# Shaping a nanobody against a Tenacibaculum lipocalin-like protein

A phenylalanine sits on a loop of the target, a lipocalin-like domain-containing protein from Tenacibaculum, in a site that mixes hydrophobic and acidic side chains. All structures and binding effects described here are computed, not measured.

Target sequence: MKKLVLALFLGLLTFTVKAQEVETILTSGKWFIESIQEKGEEPELASNKTDEWLVFSKDGKVEENHFGDSKTFSWTYDKSKKMIKLSGDETIFHRVIEISESKLIIELVEDLENSDDNLMITYIK

Starting nanobody: EVQLVESGGGVVQPGGSLRLSCAASGFLFRFNPWYWYRQAAGIERELIASIDRRGNTNYVDSVKGRFTISRDNSENTMYLQMNSLRAEDTGLYYCAKYILFLGGSRGNPSESDVVWGQGTLVTVSS

Structure prediction before any mutation:
């Protein structure tokens, strides 16, 4: 009885840590664009690391900067779909393909029903 | 730094042709949609043509069939071929790039969200 309850409790903690881990990593610093890639094509590399970046904030804002020009959007994360929802002039979805302390790979979702032509964007810290 | 440079403007008679060019530097040119705007004296800038990363084009009715937007990703250059020019086509012509913000606008972006060139003057007169 006590050992079973402890195992279930530890399982719940593991699930909670995983959910916080993604949002914690997203908000942990500045993400610089490294490359953009279409399916089946060679990636195109950014000209330098310092010119184009994003910062996700825990207050639900994300700032995107290109060569000193910034814009701020609202964001939320749907952990069941691994989806970042971005809200501004329009609503956009970025599916998280890979996330670690140093790398973020997203799929820019143009159509929720069809992903054949979506772009892959790689960010680094 | 981001630079857009328009060229190819000039003086032409009605019915004539001009080809405008827009050279871009410091961008990931291949993945950006590109735009041509024009501004006649006393009028706000108007979007006249667009091309997306897949080559899909859109035009306003006043230029359809006469103007053709195209892009050359290997040269980081966008073009506007203008045929059958009319006096009402006189104005400053600007190329524009949408600032790619996390998914960006797919349609007619607001002027505050684009980077502009300096413009090239087209004068259509007899």
């Amino acid at each position: 009885m006590k050992k079973l309850v402890l195992a279930l409790f530890l399982g719940l903690l593991t699930f909670t840590v995983k959910a916080q881990e993604v949002e914690t990593i997203l908000t942990s610093g500045k993400w610089f664009i490294e490359s953009i890639q279409e399916k089946g094509e060679e990636p195109e590399l950014a000209s330098n690391k310092t010119d184009e970046w994003l910062v996700f904030s825990k207050d639900g804002k994300v700032e995107e900067n290109h060569f000193g020009d910034s814009k701020t959007f609202s964001w939320t994360y749907d952990k069941s779909k691994k989806m970042i929802k971005l809200s501004g002039d329009e609503t956009i979805f970025h599916r998280v393909i890979e996330i670690s302390e140093s790398k973020l790979i997203i799929e820019l979702v143009e159509d929720l029903e069809n992903s054949d032509d979506n772009l892959m964007i790689t960010y680094i810290k | 730094e981001v630079q857009l440079v328009e060229s190819g403007g000039g003086v032409v008679q009605p019915g004539g042709s001009l080809r405008l060019s827009c050279a871009a530097s410091g961008f990931l040119f291949r993945f950006n949609p590109w735009y041509w705007y024009r501004q006649a004296a006393g009028i706000e800038r108007e979007l006249i043509a667009s091309i997306d990363r897949r080559g899909n084009t859109n035009y306003v009715d006043s230029v359809k069939g006469r103007f053709t937007i195209s892009r050359d990703n290997s040269e980081n250059t966008m073009y506007l071929q203008m045929n059958s020019l009319r006096a009402e086509d006189t104005g400053l012509y600007y190329c524009a790039k949408y600032i790619l913000f996390l998914g960006g606008s797919r349609g007619n972006p607001s002027e505050s969200d684009v980077v502009w060139g300096q413009g090239t003057l087209v004068t259509v007169s007899s």

Numbering is sequential along each chain, with no antibody scheme, and residues belong to the nanobody unless assigned to the target. Initially, framework Val2 rests on that phenylalanine, target Phe67. CDR1 lies against target Ile36 and Glu44, CDR2 arginines pair with acidic residues, and CDR3 meets target Glu64, His66 and Lys71. Each mutant is built on and compared with the reference, the best design so far.

## 1. Positions 28 and 104

What follows from phenylalanine in place of Leu28 in CDR1 and serine in place of Gly104 in CDR3?

Prediction: The mutant is expected to be a stronger binder and becomes the reference. Leucine touches only target Ile36, whereas the larger ring also reaches target Ile33, Glu44, Leu45 and Ala46. Position 104 merely grazes the target either way. The broader packing is a plausible cause, although the replacements are not tested separately.

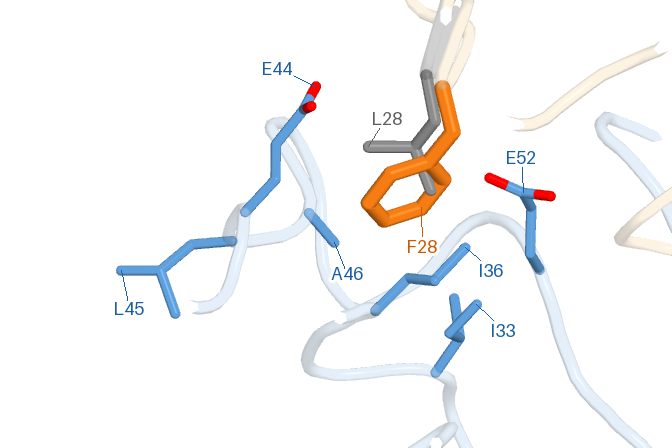
Phenylalanine (orange) in place of Leu28 (gray), with target Ile33, Ile36, Glu44, Leu45, Ala46 and Glu52 (blue). Dashes in these pictures mark polar contacts in a single prediction; some don't hold up in repeat predictions, and the text doesn't count them.

## 2. Positions 28 and 106

How does the design fare with leucine in place of Phe28 and tyrosine in place of CDR3 Arg106?

Prediction: The pair is predicted to be deleterious and is dropped. Leucine keeps only target Ile36 and Glu44 from the ring's patch. Tyrosine meets target Glu110, where arginine brushed target Glu90, and the pose shifts. This fits a preference for phenylalanine at 28, though tyrosine may share the blame.

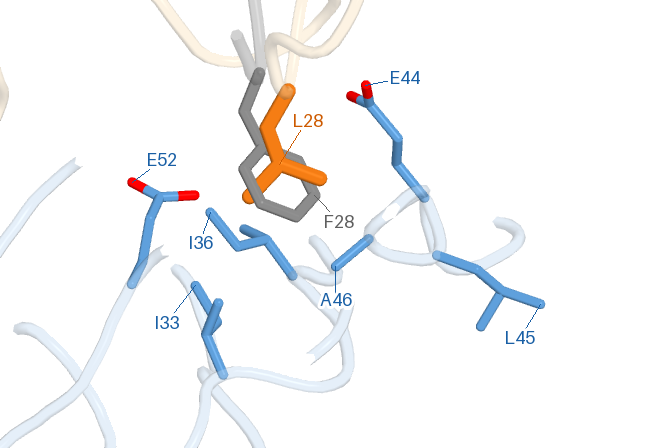
Leucine in place of Phe28, with target Ile33, Ile36, Glu44 and Leu45.

## 3. Position 99

Does leucine in place of Ile99 in CDR3 matter?

Prediction: A weaker binder is expected, so Ile99 stays. The contact moves from target Asp69 to target Lys71, and neighboring Leu100 loses its packing against target Glu64. Since the two side chains are isomers, their branching probably affects how the loop settles.

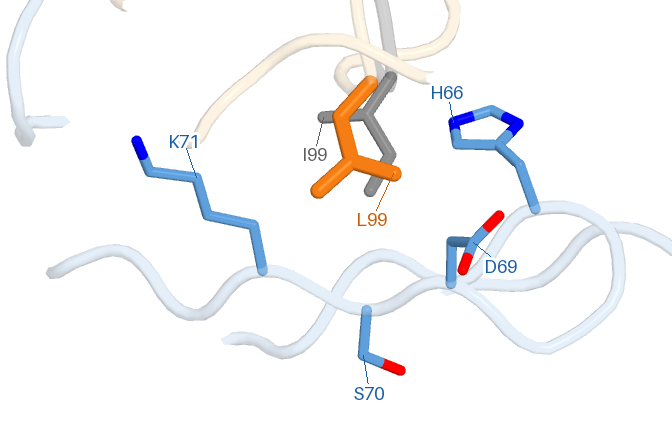
Leucine in place of Ile99, with target His66, Asp69, Ser70 and Lys71.

## 4. Position 31

What is the effect of glutamate in place of Phe31 in CDR1?

Prediction: The replacement is predicted to be beneficial and is carried forward. Phenylalanine lies against target Ile36, Gln37, Glu38, Glu44 and Leu119. Glutamate keeps target Ile36 and Glu44, and in a shifted pose, residues 29 to 31 form backbone hydrogen bonds with the latter. Arg30, Arg53 and Arg54 each lose a salt bridge. Placing one acid near another should be unfavorable, so the gain may come from the new backbone arrangement.

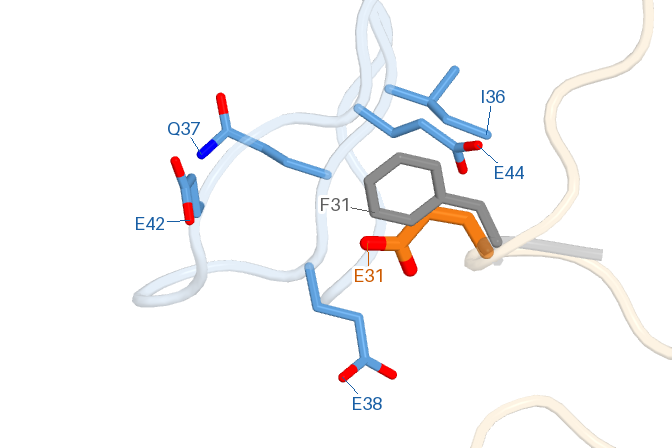
Glutamate in place of Phe31, with the old binder overlaid on the new pose beside target Ile36, Glu38 and Glu44.

## 5. Positions 100 and 105

What happens in CDR3 with phenylalanine in place of Leu100 and proline in place of Ser105?

Prediction: This mutant is expected to bind more strongly and is the new reference. Leucine only skims target Glu64 and His66, while phenylalanine lies against both and against target Asp69, Ser70 and Lys71. Proline gives up serine's faint contacts. Elsewhere, Gly26 gains a backbone hydrogen bond to target Ser47, as Phe29 and Arg30 lose theirs to target Glu44. The ring's coverage is a likely contributor, but proline could also help by stiffening the loop.

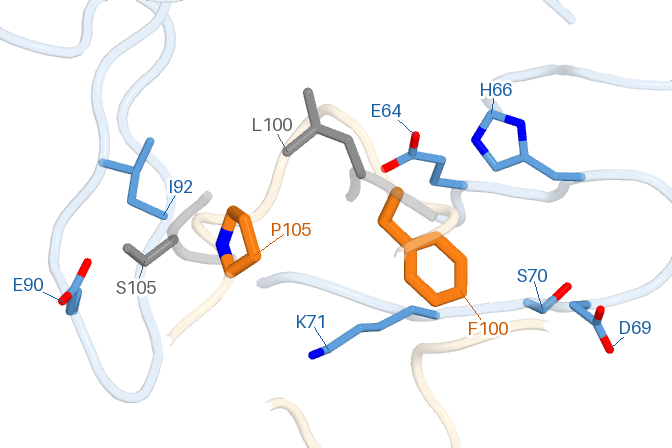
Phenylalanine in place of Leu100 and proline in place of Ser105, with target Glu64, His66, Lys71, Glu90 and Ile92.

## 6. Positions 31 and 99

What comes of valine in place of Glu31 together with arginine in place of Ile99?

Prediction: The combination is predicted to be deleterious, and the reference stands. Valine keeps the contacts with target Ile36 and Leu119 and removes the like charge near target Glu44. Arginine retains the backbone bond to target His66 and adds a salt bridge to target Asp69. Both look favorable, so apart from the loss of Gly26's bond to target Ser47, the contacts offer little explanation.

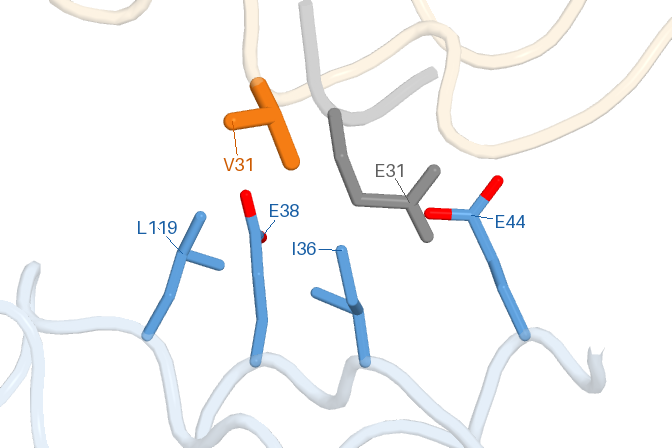
Valine in place of Glu31, with target Ile36, Glu38, Glu44 and Leu119.

## 7. Positions 26 and 99

How does the interface respond to serine in place of Gly26 in CDR1 and tryptophan in place of Ile99?

Prediction: A much weaker binder is expected, and neither replacement is kept. The backbone hydrogen bonds from position 26 to target Ser47 and from 99 to target His66 both disappear. Tryptophan spreads over target His66, Asp69, Ser70 and Lys71, while Phe100 loses part of that same surface. The rings may be competing for space, though either replacement could drive the loss.

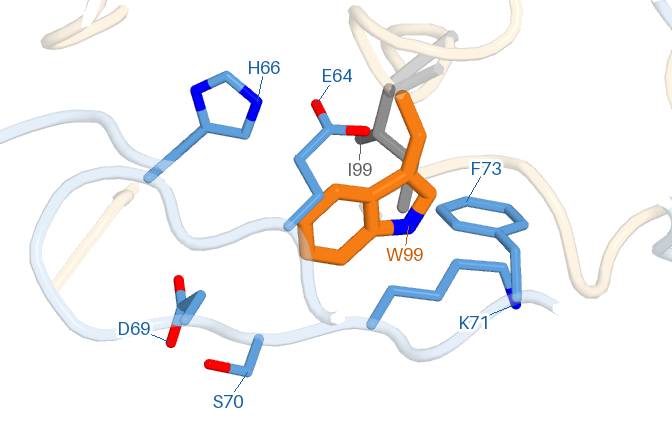
Tryptophan in place of Ile99, with the old binder overlaid on the new pose beside target His66, Asp69, Ser70 and Lys71.

## 8. Positions 102 and 106

What results from tryptophan in place of Leu102 and glutamate in place of Arg106, both in CDR3?

Prediction: The pair is predicted to be neutral, leaving the reference unchanged. Leucine sits in a largely hydrophobic pocket that includes target Leu54, Val62, Phe73 and Leu86. Tryptophan occupies it too, reaching target Phe56, Ile84 and Ile106 and hydrogen bonding to target Tyr123. Glutamate loses arginine's salt bridge to target Glu90, and Ile99 loses its backbone bond. Gains and losses may cancel, or each may be small.

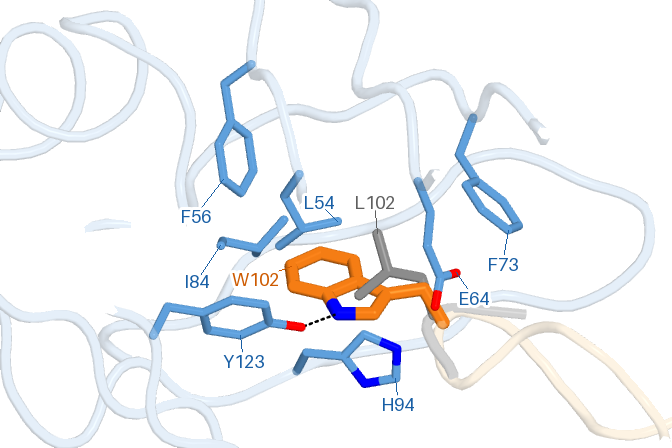
Tryptophan in place of Leu102, with target Leu54, Phe56, Phe73, Ile84 and Tyr123.

## 9. Positions 102 and 106

What about tyrosine in place of Leu102 and asparagine in place of Arg106?

Prediction: These replacements are predicted to be strongly deleterious and are discarded. Tyrosine touches target Ile92 and Leu108 instead of leucine's pocket, and the backbone bonds to target Glu64 and His94 vanish. Asparagine has no lasting contact to replace the salt bridge. Because the larger tryptophan fits the pocket, tyrosine's shape or hydroxyl seems a likelier obstacle than its size, although its effect is not isolated.

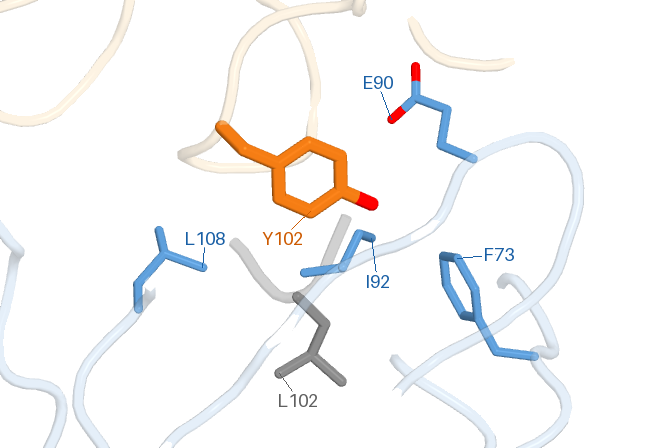
Tyrosine in place of Leu102, with the old binder overlaid on the new pose beside target Phe73, Glu90, Ile92 and Leu108.

## 10. Positions 31 and 106

How does a mutant with valine in place of Glu31 and serine in place of Arg106 compare?

Prediction: It is expected to be a weaker binder and is set aside. Valine, like glutamate, contacts target Ile36 and Leu119. Serine only brushes target Glu90, so the salt bridge is the visible loss, but this pair alone cannot show which replacement is responsible.

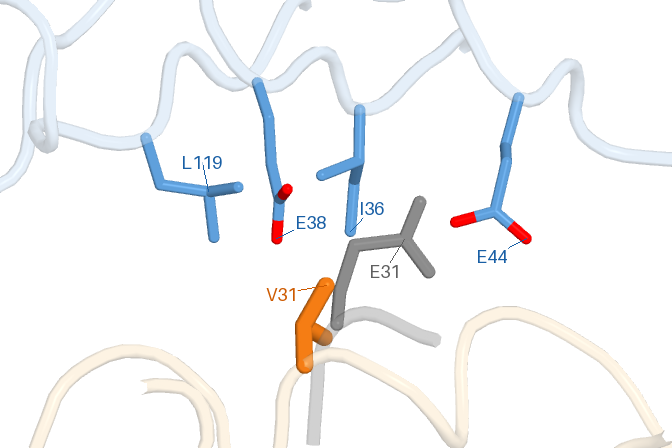
Valine in place of Glu31, shown with target Ile36, Glu38, Glu44 and Leu119.

## 11. Positions 54 and 103

What do lysine in place of Arg54 in CDR2 and threonine in place of Gly103 in CDR3 do?

Prediction: Together they are predicted to be deleterious, so the reference holds. Arginine forms salt bridges with target Glu110 and Asp117, while lysine touches both but bridges only to the aspartate. Threonine packs against target Phe73 and Ile92, which glycine hardly reaches. The cost may lie in losing arginine's broad charged group, glycine's flexibility, or both.

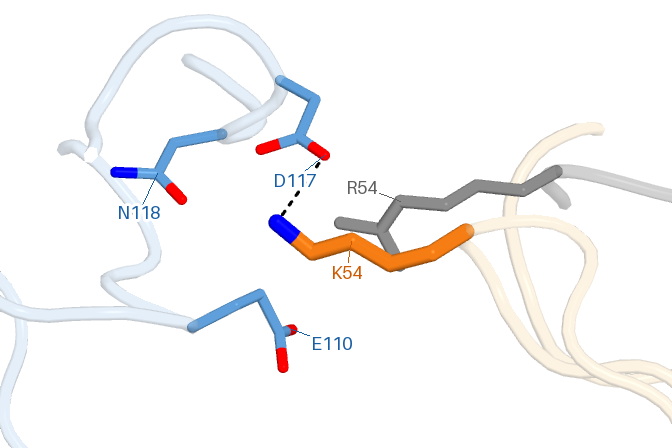
Lysine in place of Arg54, with target Glu110, Asp117 and Asn118.

## 12. Position 53

What is the effect of serine in place of Arg53 in CDR2?

Prediction: The mutant is expected to be a far weaker binder, and Arg53 stays. Arginine makes a salt bridge with target Glu110, hydrogen bonds to the backbone of target Asp117 and leans on target Leu119. Serine scarcely reaches the glutamate. The pose shifts, taking Val2 and Phe27 off target Phe67, which suggests that this long, positive side chain anchors the nanobody's orientation.

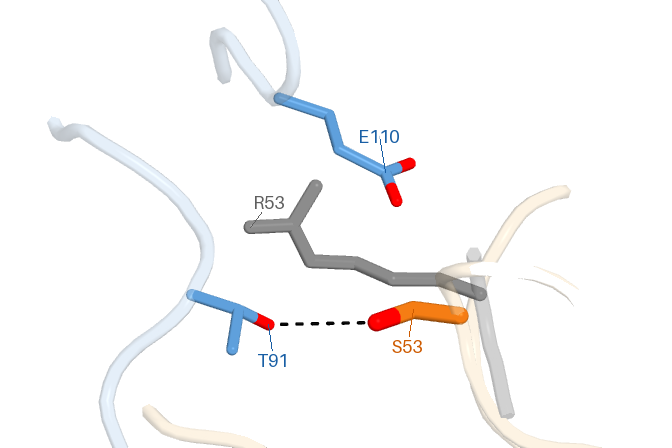
Serine in place of Arg53, with the old binder overlaid on the new pose beside target Thr91 and Glu110.

## 13. Position 106

What does serine in place of Arg106 do on its own?

Prediction: The replacement is predicted to be neutral and is not adopted. Serine makes no stable contact, so the salt bridge to target Glu90 appears dispensable. That points to valine at 31 as the liability in mutant 10, and perhaps in mutant 6, for reasons the contacts do not reveal.

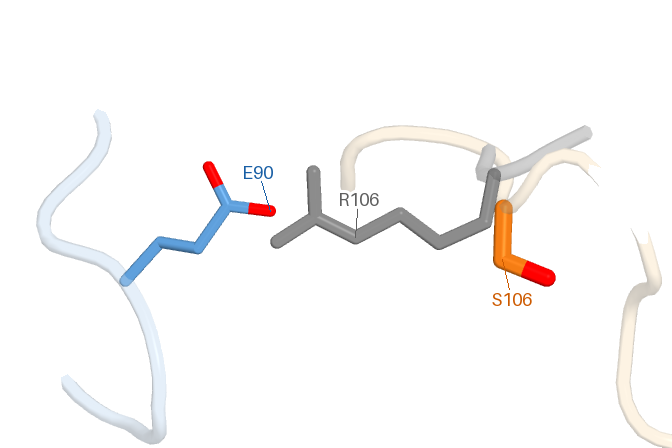
Serine in place of Arg106, with target Glu90.

## 14. Position 26

How does the design fare with glutamate in place of Gly26?

Prediction: Weaker binding is expected, so glycine remains. The backbone bond to target Ser47 gives way to a glancing contact, and Arg53 loses its hold on target Asp117 and Leu119. Serine at 26 also lacks the backbone bond, so glycine may allow a conformation that these side chains hinder.

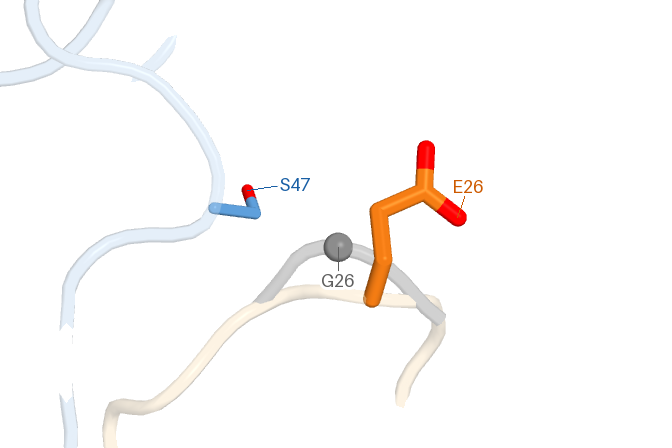
Glutamate in place of Gly26, with target Ser47.

## 15. Position 54

What follows from glycine in place of Arg54?

Prediction: This replacement is predicted to be deleterious, and Arg54 is retained. The salt bridges from this position to target Glu110 and Asp117 go, and CDR1 loses contacts at Gly26, Phe27 and Glu31. As with the lysine mutant, the result fits an acidic patch that favors arginine.

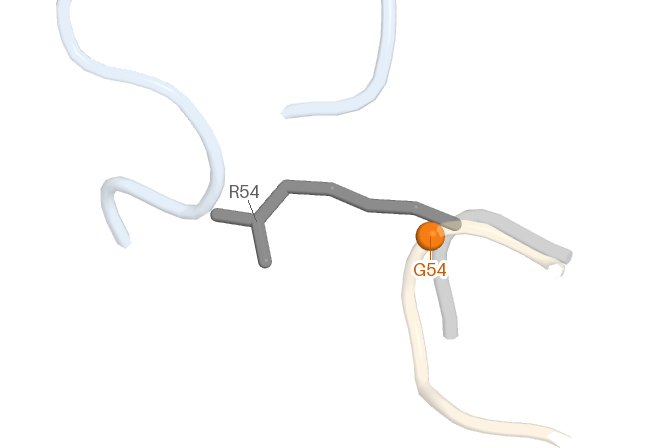
Glycine in place of Arg54, with the old binder overlaid on the new pose and no target residue near enough to draw.

## 16. Position 104

Does methionine in place of Ser104 matter?

Prediction: Binding is expected to be about the same, and serine stays. Serine grazes target Glu90 and Ile92, and methionine just reaches target Leu119. Neither packs firmly, which probably explains the tolerance.

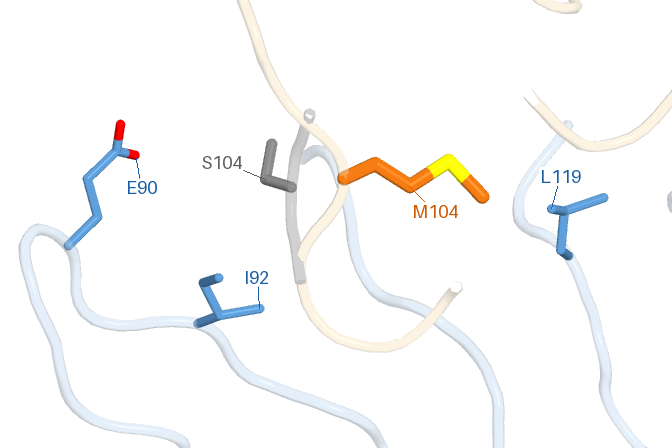
Methionine in place of Ser104, with target Glu90, Ile92 and Leu119.

## The resulting design

The best design is mutant 5, which carries Phe28, Glu31, Phe100, Ser104 and Pro105. It is expected to be a much stronger binder than the starting nanobody, and its interface is modelled with confidence.

Final sequence: EVQLVESGGGVVQPGGSLRLSCAASGFFFRENPWYWYRQAAGIERELIASIDRRGNTNYVDSVKGRFTISRDNSENTMYLQMNSLRAEDTGLYYCAKYIFFLGSPRGNPSESDVVWGQGTLVTVSS

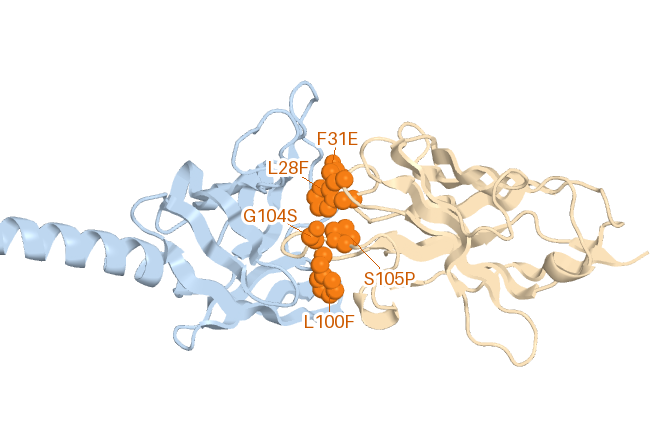
The final complex, with the target pale blue, the nanobody pale orange and side chains that differ from the start as orange spheres.

## What this target wants from a binder

The predictions favor phenylalanine at 28, over the patch around target Ile33 and Ile36, and at 100, across target His66 and Lys71, although each arrives with a second replacement. Phe101 adds hydrophobic packing, and Leu102 fills the pocket by target Leu54 and Phe73. Tryptophan appears tolerated in that pocket, while tyrosine looks risky.

Against target Glu110 and Asp117, the predictions favor arginine at 54 and especially at 53. They also prefer Gly26 and Ile99, both of which make backbone hydrogen bonds. At 31, glutamate is preferred to phenylalanine and apparently to valine, despite the acidic target residue beside it.

Positions 104 and 106 look more forgiving. The changes to avoid are shortening the CDR2 arginines, adding a side chain at 26 and reshaping or enlarging residue 99. An extra contact or salt bridge does not by itself bring stronger predicted binding.